Design review of a nanobody against ribosomal protein mL67

The site on large ribosomal subunit protein mL67 from Umbelopsis posed a problem of mixed chemistry. Along one helical stretch, leucine, methionine and phenylalanine lay among acidic side chains and glutamines. Beside it, a short helix and a loop presented amides and exposed backbone. A binder had to cover the nonpolar surface while giving the neighbouring polar groups either a partner or continued access to water.

Target sequence: MSHSVHLFRHIQTSQVIVSLKKAMKPSQLNQLDAATQPVRLRKDLWRPMVSINGFKDQETAQAVTDALLQRSELRQLETMFSDEHLKLAKRYRGPIEQDIVEKSLVSLREALETIVPRRHTEDSPKLTALWEQQKFADLAGAGEENKWPEFVEHGQLVLKRNRFVKEA

Starting nanobody (VHH) sequence: QVQLQESGGGLVQPGGSLRLSCAASGSTSGIKFLGWYRQAPGKQREQVATISKYDVTMYADSVKGRFTISRDNAKNTVYLQMNSLKPEDTAVYYCNALWIDSDYYQRDSWGQGTQVTVSS

A model of the two together, with the target as the first chain:
């Protein structure tokens, strides 16, 4: 049985939510910075951005998810502590958050690099990253130092009306 | 609703240690961050240390290496271990929870504060 991790992007804010399933839940809004969190889950404003398929087991997929969420929380905490030193900085908070897609994809690449080799031992099959748009893969994989791991194959995510296709 | 109750403040000599505790109750499943702020007389409240749901921590530069935040998930309690205390650490310390309610609004809950005094 293949296990997956899915990243969804908000089409207006560039916020990212991580899910073990192809569907989003309202409780996943808790992953976001509370100051900029949407009031309600508007599924029409979120797009699947990338699906990573082929994890050996659910525990490995969960470990990658947890690493992404830990890194997201670190970024949120850095923002919180930065604002305290700049009482004048409230008007600048929004622009810093617009890099969330890129930062999440870098976190994904790094989490895969760190976690998968330790858990996918022996002749485990390669992972497949299916992208909504190739440009997102390029954001985290540009340059020789920042290449996606060789154990990840890349492909195109097939969507219908910007959503996962239901099974036939 | 999240309610917070602090304990552990007091008077201590410079170089001494204190451990603050903060018990959270109510709608604790929505808590995203738990942390400590402090306010000295005549100064703005400042963030001291924060811990996330996934044990990610952050500290103000002025307390790094001296203070340690931790939590006990089973008791919904957060702790601040304060070592090598200085007179500059004298303040009222407030526990804070940032939490998301059932309608997904951001909420802050605050404790009543506990006095920490570092003096000879």
């Amino acid at each position: 049985m293949s296990h997956s991790v899915h990243l969804f992007r908000h089409i207006q804010t560039s916020q990212v939510i991580v899910s073990l399933k192809k569907a989003m839940k309202p409780s996943q809004l808790n992953q976001l910075d509370a100051a900029t969190q949407p009031v309600r889950l508007r599924k029409d404003l979120w797009r699947p951005m990338v699906s990573i398929n082929g994890f050996k087991d659910q525990e490995t997929a969960q470990a990658v998810t947890d690493a992404l969420l830990q890194r997201s929380e670190l970024r949120q905490l850095e923002t919180m502590f930065s604002d305290e030193h700049l009482k004048l900085a409230k008007r600048y908070r929004g622009p810093i958050e617009q890099d969330i897609v890129e930062k999440s994809l870098v976190s994904l690449r790094e989490a895969l690099e760190t976690i998968v080799p330790r858990r996918h031992t022996e002749d485990s099959p390669k992972l497949t990253a299916l992208w909504e748009q190739q440009k997102f893969a390029d954001l985290a994989g540009a340059g020789e130092e920042n290449k996606w791991p060789e154990f990840v194959e890349h492909g195109q995510l097939v969507l219908k009306r910007n959503r996962f296709v239901k099974e036939a | 609703q999240v309610q917070l109750q602090e304990s552990g403040g007091g008077l201590v000599q410079p170089g001494g240690s204190l451990r603050l505790s903060c018990a959270a109750s109510g709608s604790t499943s929505g808590i995203k961050f738990l942390g400590w702020y402090r306010q000295a007389p005549g100064k703005q409240r400042e963030q001291v240390a924060t811990i996330s749901k996934y044990d990610v921590t952050m500290y103000a530069d002025s307390v790094k290496g001296r203070f340690t935040i931790s939590r006990d998930n089973a008791k919904n309690t957060v702790y601040l271990q304060m070592n090598s205390l200085k007179p500059e650490d004298t303040a009222v310390y407030y526990c804070n929870a940032l939490w998301i309610d059932s309608d997904y609004y951001q909420r802050d809950s605050w404790g009543q504060g506990t006095q920490v005094t570092v003096s000879s």

Computation, not experiment, underlies every structure and binding effect described here. Residues are numbered sequentially along each chain, not by an antibody convention.

In the starting model, the binder's CDR2 lay along the target helix from Leu69 to Phe81, while CDR3 met the region from Pro26 to Val39. CDR1 reached both parts of the site. Each mutant was compared with the working design, meaning the best design up to that point, which at first was the starting nanobody.

Mutant 1. Q106N shortened a CDR3 glutamine that had rested against target Ala34. Predicted binding went down with this change, and the starting nanobody remained the working design. The new asparagine still touched target Ala34, and it formed hydrogen bonds to that residue's backbone and to target Gln37. These contacts did not explain the decline, although in general a new hydrogen bond need not be a gain, since both partners must give up water to make it.

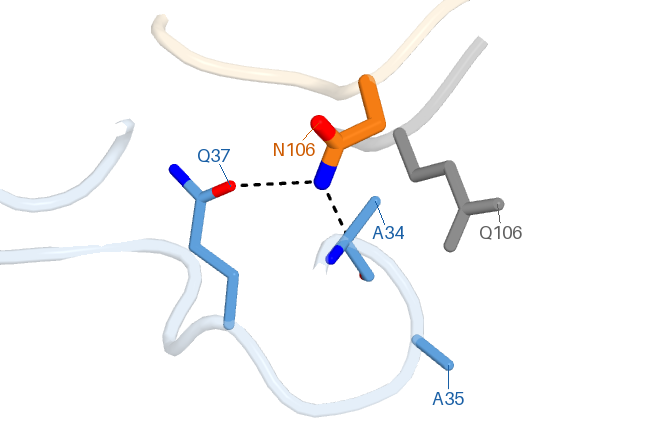
Q106N is shown with target Ala34, Ala35 and Gln37, with the old side chain in gray, the new one in orange and the target residues in blue. The close-ups each come from a single predicted structure, whose polar contacts are dashed; the text goes by what most predictions agree on, which may be fewer bonds.

Mutant 2. K32F put an aromatic ring in place of a CDR1 lysine that had hydrogen-bonded to target Gln76 and to the backbone of target Asn30 and Leu32. The predicted effect on binding was strongly negative, and the lysine was kept. The mutant could not be placed reliably on the target, so its contacts were unknown. Phenylalanine has no side-chain hydrogen-bond donor, and the change probably removed a polar link between the two parts of the site.

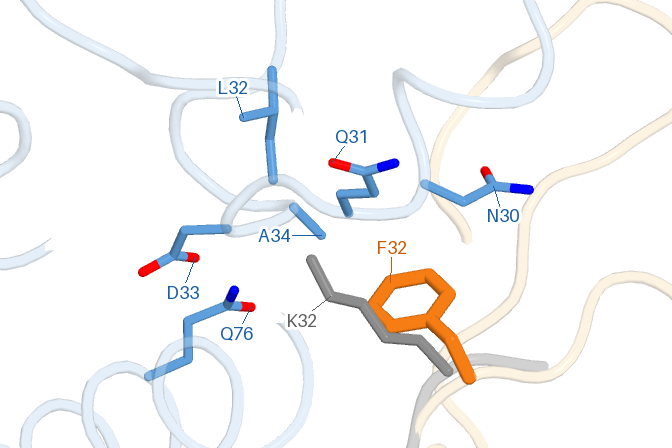
K32F is laid onto the earlier design's pose, near target Asn30, Leu32 and Gln76.

Mutant 3. Y104D exchanged a CDR3 tyrosine, which had lain against target Pro26 and Ser27, for a small acid. This variant of the working design was predicted to be a far weaker binder and was set aside. No dependable model of the complex emerged. Aromatic rings often stack well on proline, so the likely cost was the loss of that broad surface, perhaps compounded by placing a charge there.

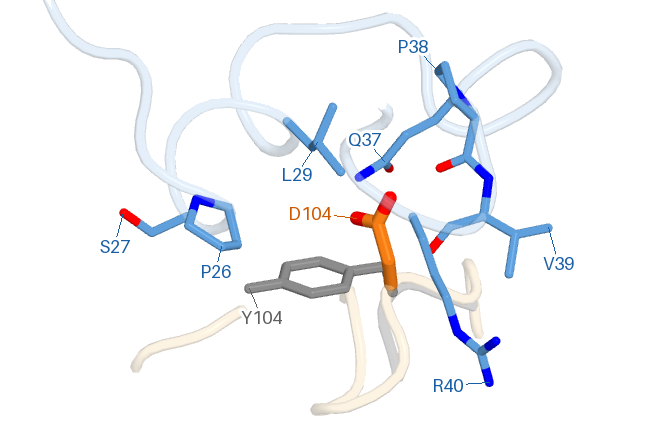
Y104D is superimposed on the earlier design's pose, with target Pro26, Ser27 and Gln37 among the residues drawn.

Mutant 4. Y105R replaced the next CDR3 tyrosine, which had leaned on target Val39, with arginine. The computed result of taking on this change was an improvement in binding, and the mutant became the working design. The arginine itself only grazed target Val39. Elsewhere, binder Gln47 gained contact with target Met80, binder Ala60 met target Phe81, and binder Gln106 formed a hydrogen bond to the backbone of target Asn30. The benefit may therefore have come from a small resettling of the whole nanobody, since the arginine had no evident partner of its own.

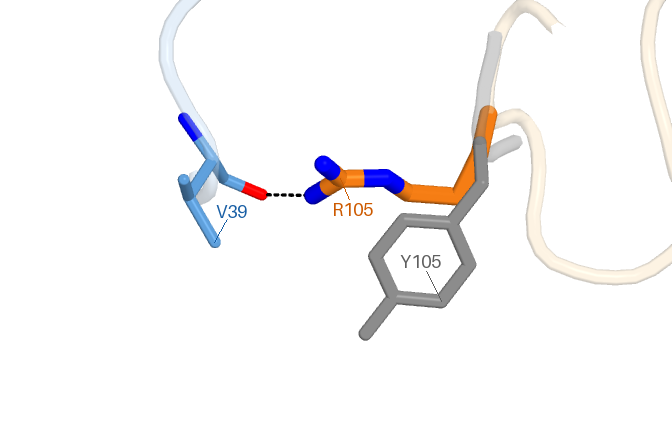
Y105R is shown beside target Val39, with the old binder laid onto the new pose.

Mutant 5. K32Y substituted tyrosine for the binder lysine that linked target Gln76 to the backbone of target Asn30 and Leu32. Modelled binding fell sharply, and the working design kept Y105R alone. The mutant's position on the target was uncertain. Tyrosine can donate a hydrogen bond, but a neutral hydroxyl on a rigid ring was probably a poor substitute for a charged amine on a flexible chain.

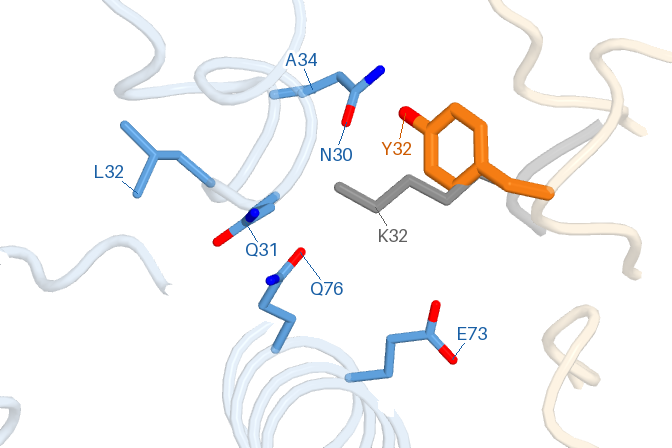
K32Y is overlaid on the earlier design's pose, beside target Asn30, Leu32, Glu73 and Gln76.

Mutant 6. S52A removed the hydroxyl from a CDR2 serine that had touched target Glu73 and hydrogen-bonded to it. The effect on computed binding was large and negative, so the serine stayed. Alanine still touched the glutamate but could not supply the hydrogen bond. Binder Phe33 also lost contact with target Glu73, binder Ala60 left target Phe81, and binder Gln106 lost its bond to the backbone of target Asn30. In this design, the hydroxyl plausibly gave a partly covered carboxylate a partner that it needed.

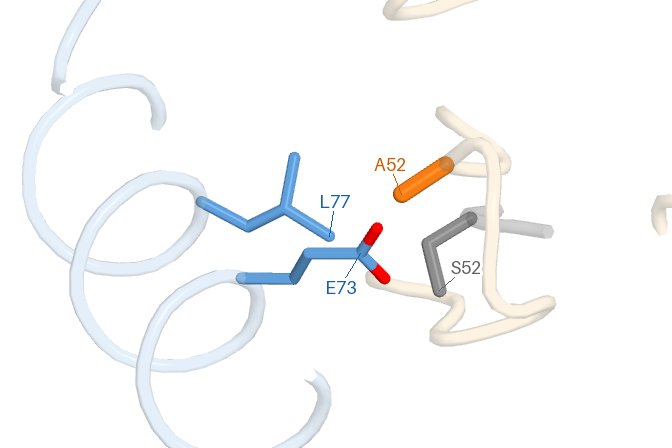
S52A is shown with target Glu73 and Leu77.

Mutant 7. K32R kept the positive charge at the binder position that had bonded to target Asn30, Leu32 and Gln76. Compared with the working design, the mutant was a much weaker binder in the prediction, and it was dropped. It yielded no trustworthy bound arrangement. Charge alone was apparently insufficient, and the broad, flat guanidinium group may not have fitted acceptors arranged around lysine's compact tip.

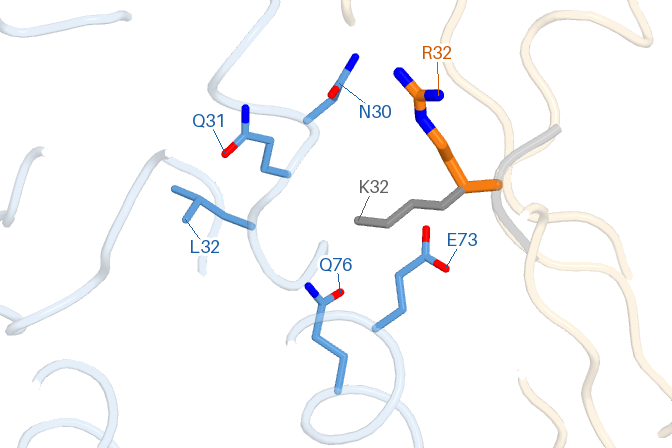
K32R is placed on the earlier design's pose, with target Asn30, Leu32, Glu73 and Gln76.

Mutant 8. Y54K introduced lysine in CDR2, where tyrosine had covered target Asp66, Leu69, Gln70 and Glu73 and had hydrogen-bonded through its own backbone to Gln70. Adopting the change was predicted to bring a large loss of binding, and the tyrosine was retained. The binding geometry could not be established. Despite the nearby target acids, a slender, flexible lysine apparently failed to make up for the surface that the ring had covered.

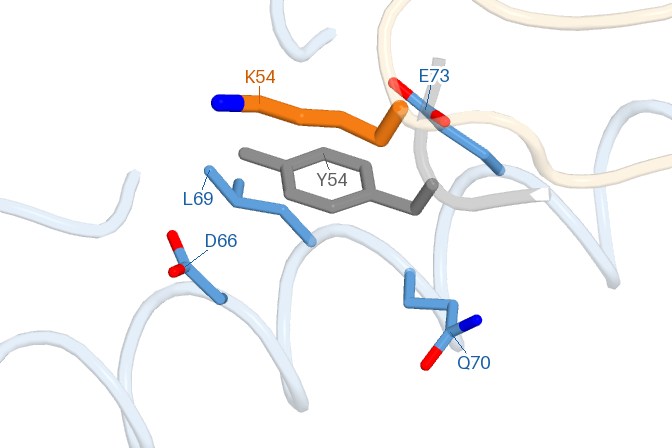
Y54K is shown with target Asp66, Leu69, Gln70 and Glu73.

Mutant 9. Y54R replaced the same binder tyrosine, lying over target Asp66, Leu69, Gln70 and Glu73, with arginine. Predicted binding went up greatly, making Y105R+Y54R the working design. Arginine no longer touched target Asp66, but it kept the other contacts and the backbone hydrogen bond, and it added a salt bridge to target Glu73. Its flat guanidinium group probably combined some of the packing of a ring with a complementary charge, which neither tyrosine nor lysine could do. The contact of binder Ala60 with target Phe81 and the bond from binder Gln106 to target Asn30 both disappeared, suggesting that neither was essential.

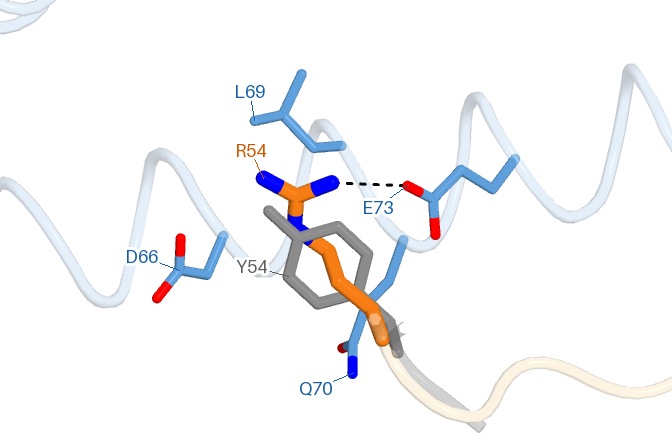
Y54R is drawn beside target Asp66, Leu69, Gln70 and Glu73.

Mutant 10. I100L moved the branch point of a CDR3 side chain that had sat against target Asn30. The predicted effect on binding was about neutral, and the working design kept isoleucine. Leucine reached target Ser27 as well as Asn30, while binder Phe33 gained contact with target Gln76 and binder Val56 with target Glu73. The position seemed to accept either isomer, and the extra contact with polar residues apparently added little.

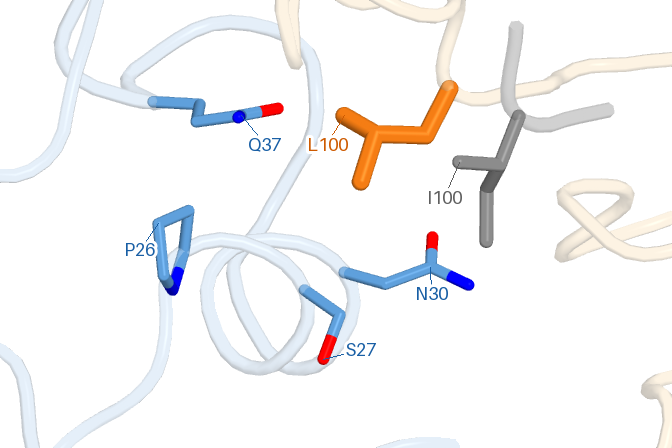
I100L is shown with target Pro26, Ser27, Asn30 and Gln37.

Mutant 11. R54G removed the binder side chain that had lain along target Leu69, Gln70 and Glu73 and formed the salt bridge. This variant was computed to bind far more weakly than the working design, so arginine stayed. No reliable placement was found for it. Glycine could in principle still make the backbone hydrogen bond to target Gln70, so the loss pointed to the missing side chain, and possibly to a more mobile CDR2 loop.

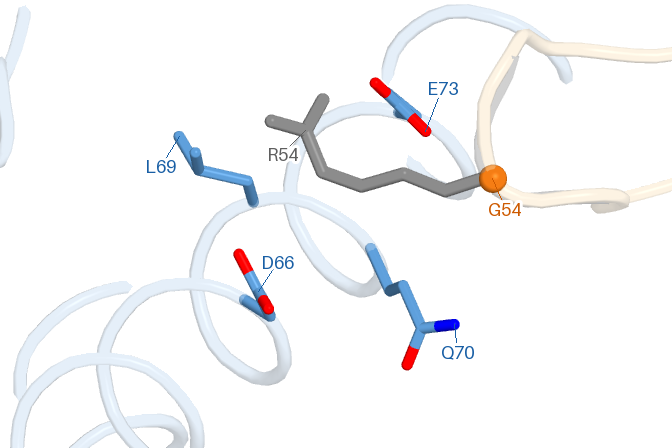
R54G is laid onto the earlier design's pose, near target Asp66, Leu69, Gln70 and Glu73.

Mutant 12. S52A again removed the hydroxyl that bonded to target Glu73, this time in a binder carrying Arg54. Taking on the change was predicted to leave binding about the same, and it was not carried forward. Alanine remained against target Glu73, the backbone of binder Arg54 gained a hydrogen bond to that glutamate, and binder Phe33 picked up target Gln76. The contrast with mutant 6 suggested that the serine became dispensable once binder Arg54 gave the glutamate another polar partner. A result obtained in one background did not carry over to another.

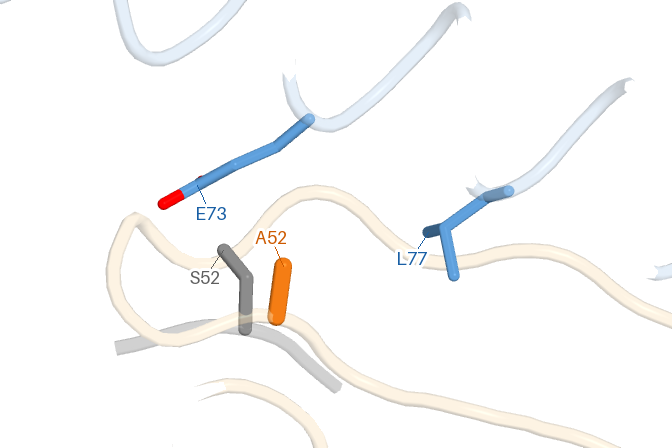
S52A is drawn next to target Glu73 and Leu77.

Mutant 13. K32Y was repeated in the Y105R+Y54R background, where the binder lysine still bonded to target Gln76 and the backbone of target Asn30 and Leu32. Expected binding dropped steeply, and the working design was unchanged. Once more, the modelled complex was too uncertain to interpret. The salt bridge in CDR2 did not appear to compensate for the lysine, probably because the two served different target groups.

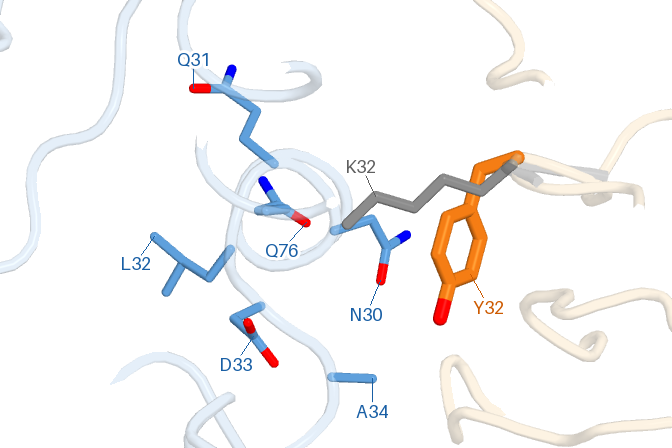
K32Y is superimposed on the earlier design's pose, with target Asn30 through Ala34 and Gln76.

Mutant 14. F33M put a flexible thioether in place of the CDR1 ring that had pressed against target Glu73, Leu77 and Met80. The modelled effect on binding was strongly negative, and phenylalanine was kept. The mutant had no well-defined position on the target. Since methionine is also hydrophobic, the loss suggested that this patch of helix called for the breadth and rigidity of a ring.

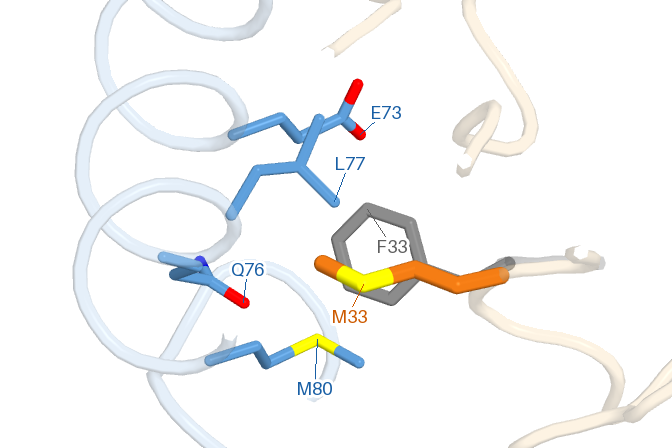
F33M is shown with target Glu73, Gln76, Leu77 and Met80.

Mutant 15. L98Y enlarged a CDR3 leucine that had touched target Ala34. As a variant of the working design, it was a weaker predicted binder and was not adopted. Tyrosine still met target Ala34, and binder Val56 gained contact with target Glu73. However, binder Phe33 lost target Glu73, binder Tyr104 lost target Ser27, and binder Gln106 lost a hydrogen bond to the backbone of target Leu32. The larger ring found no new partner and may have nudged its neighbours out of place.

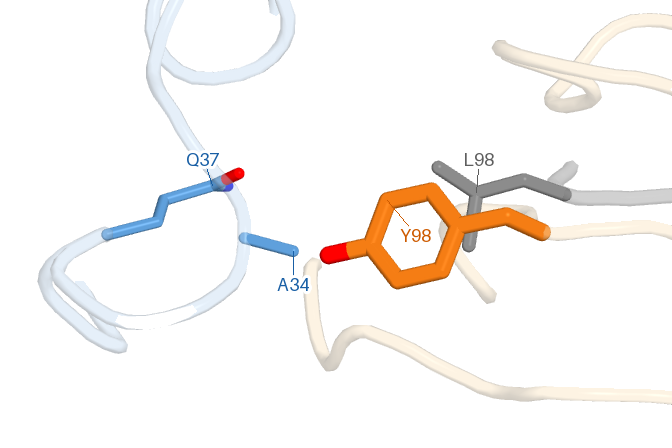
L98Y is shown with target Ala34 and Gln37.

The best design overall was Y105R+Y54R. It was predicted to bind far better than the starting nanobody, and its interface was modelled with confidence.

Final sequence: QVQLQESGGGLVQPGGSLRLSCAASGSTSGIKFLGWYRQAPGKQREQVATISKRDVTMYADSVKGRFTISRDNAKNTVYLQMNSLKPEDTAVYYCNALWIDSDYRQRDSWGQGTQVTVSS

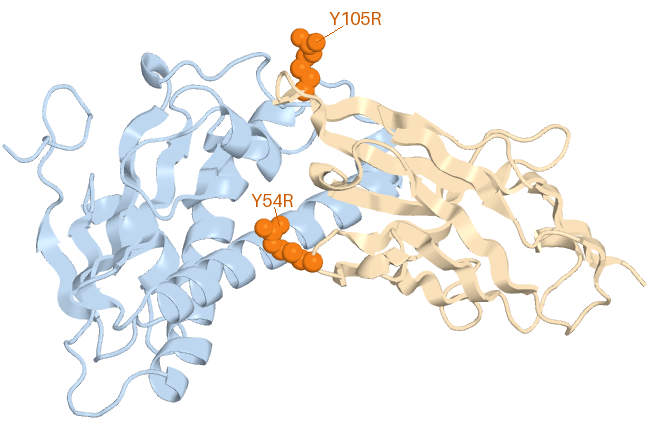
The whole final complex is shown with the target in pale blue, the binder in pale orange and the side chains changed by Y105R+Y54R as orange spheres.

Along the target helix, the predictions favored a polar partner for Glu73 together with broad packing. Arginine at binder position 54 supplied both, whereas tyrosine, lysine and glycine all fared much worse. Binder Ser52 also bonded to this glutamate, and alanine was tolerated there only alongside Arg54. Binder position 33 favored phenylalanine over methionine for covering target Leu77 and Met80. Binder Gln47, Thr50, Val56 and Met58 between them covered target Leu74, Leu77 and Phe81, but they were never varied, so their preferences remained unknown.

Across the rest of the site, the predictions favored lysine at binder position 32, where it joined the target's backbone at Asn30 and Leu32 to Gln76. Phenylalanine, tyrosine and even arginine there all brought large predicted losses. In the binder's CDR3, the preferred residues were tyrosine over aspartate at 104, glutamine over asparagine at 106 and leucine over tyrosine at 98, while isoleucine and leucine served about equally at 100. Arginine was favored over tyrosine at 105, though its own contacts did not explain why. The predictions argued against treating lysine and arginine as interchangeable, adding bulk at binder position 98, or taking additional contacts as proof of a better design.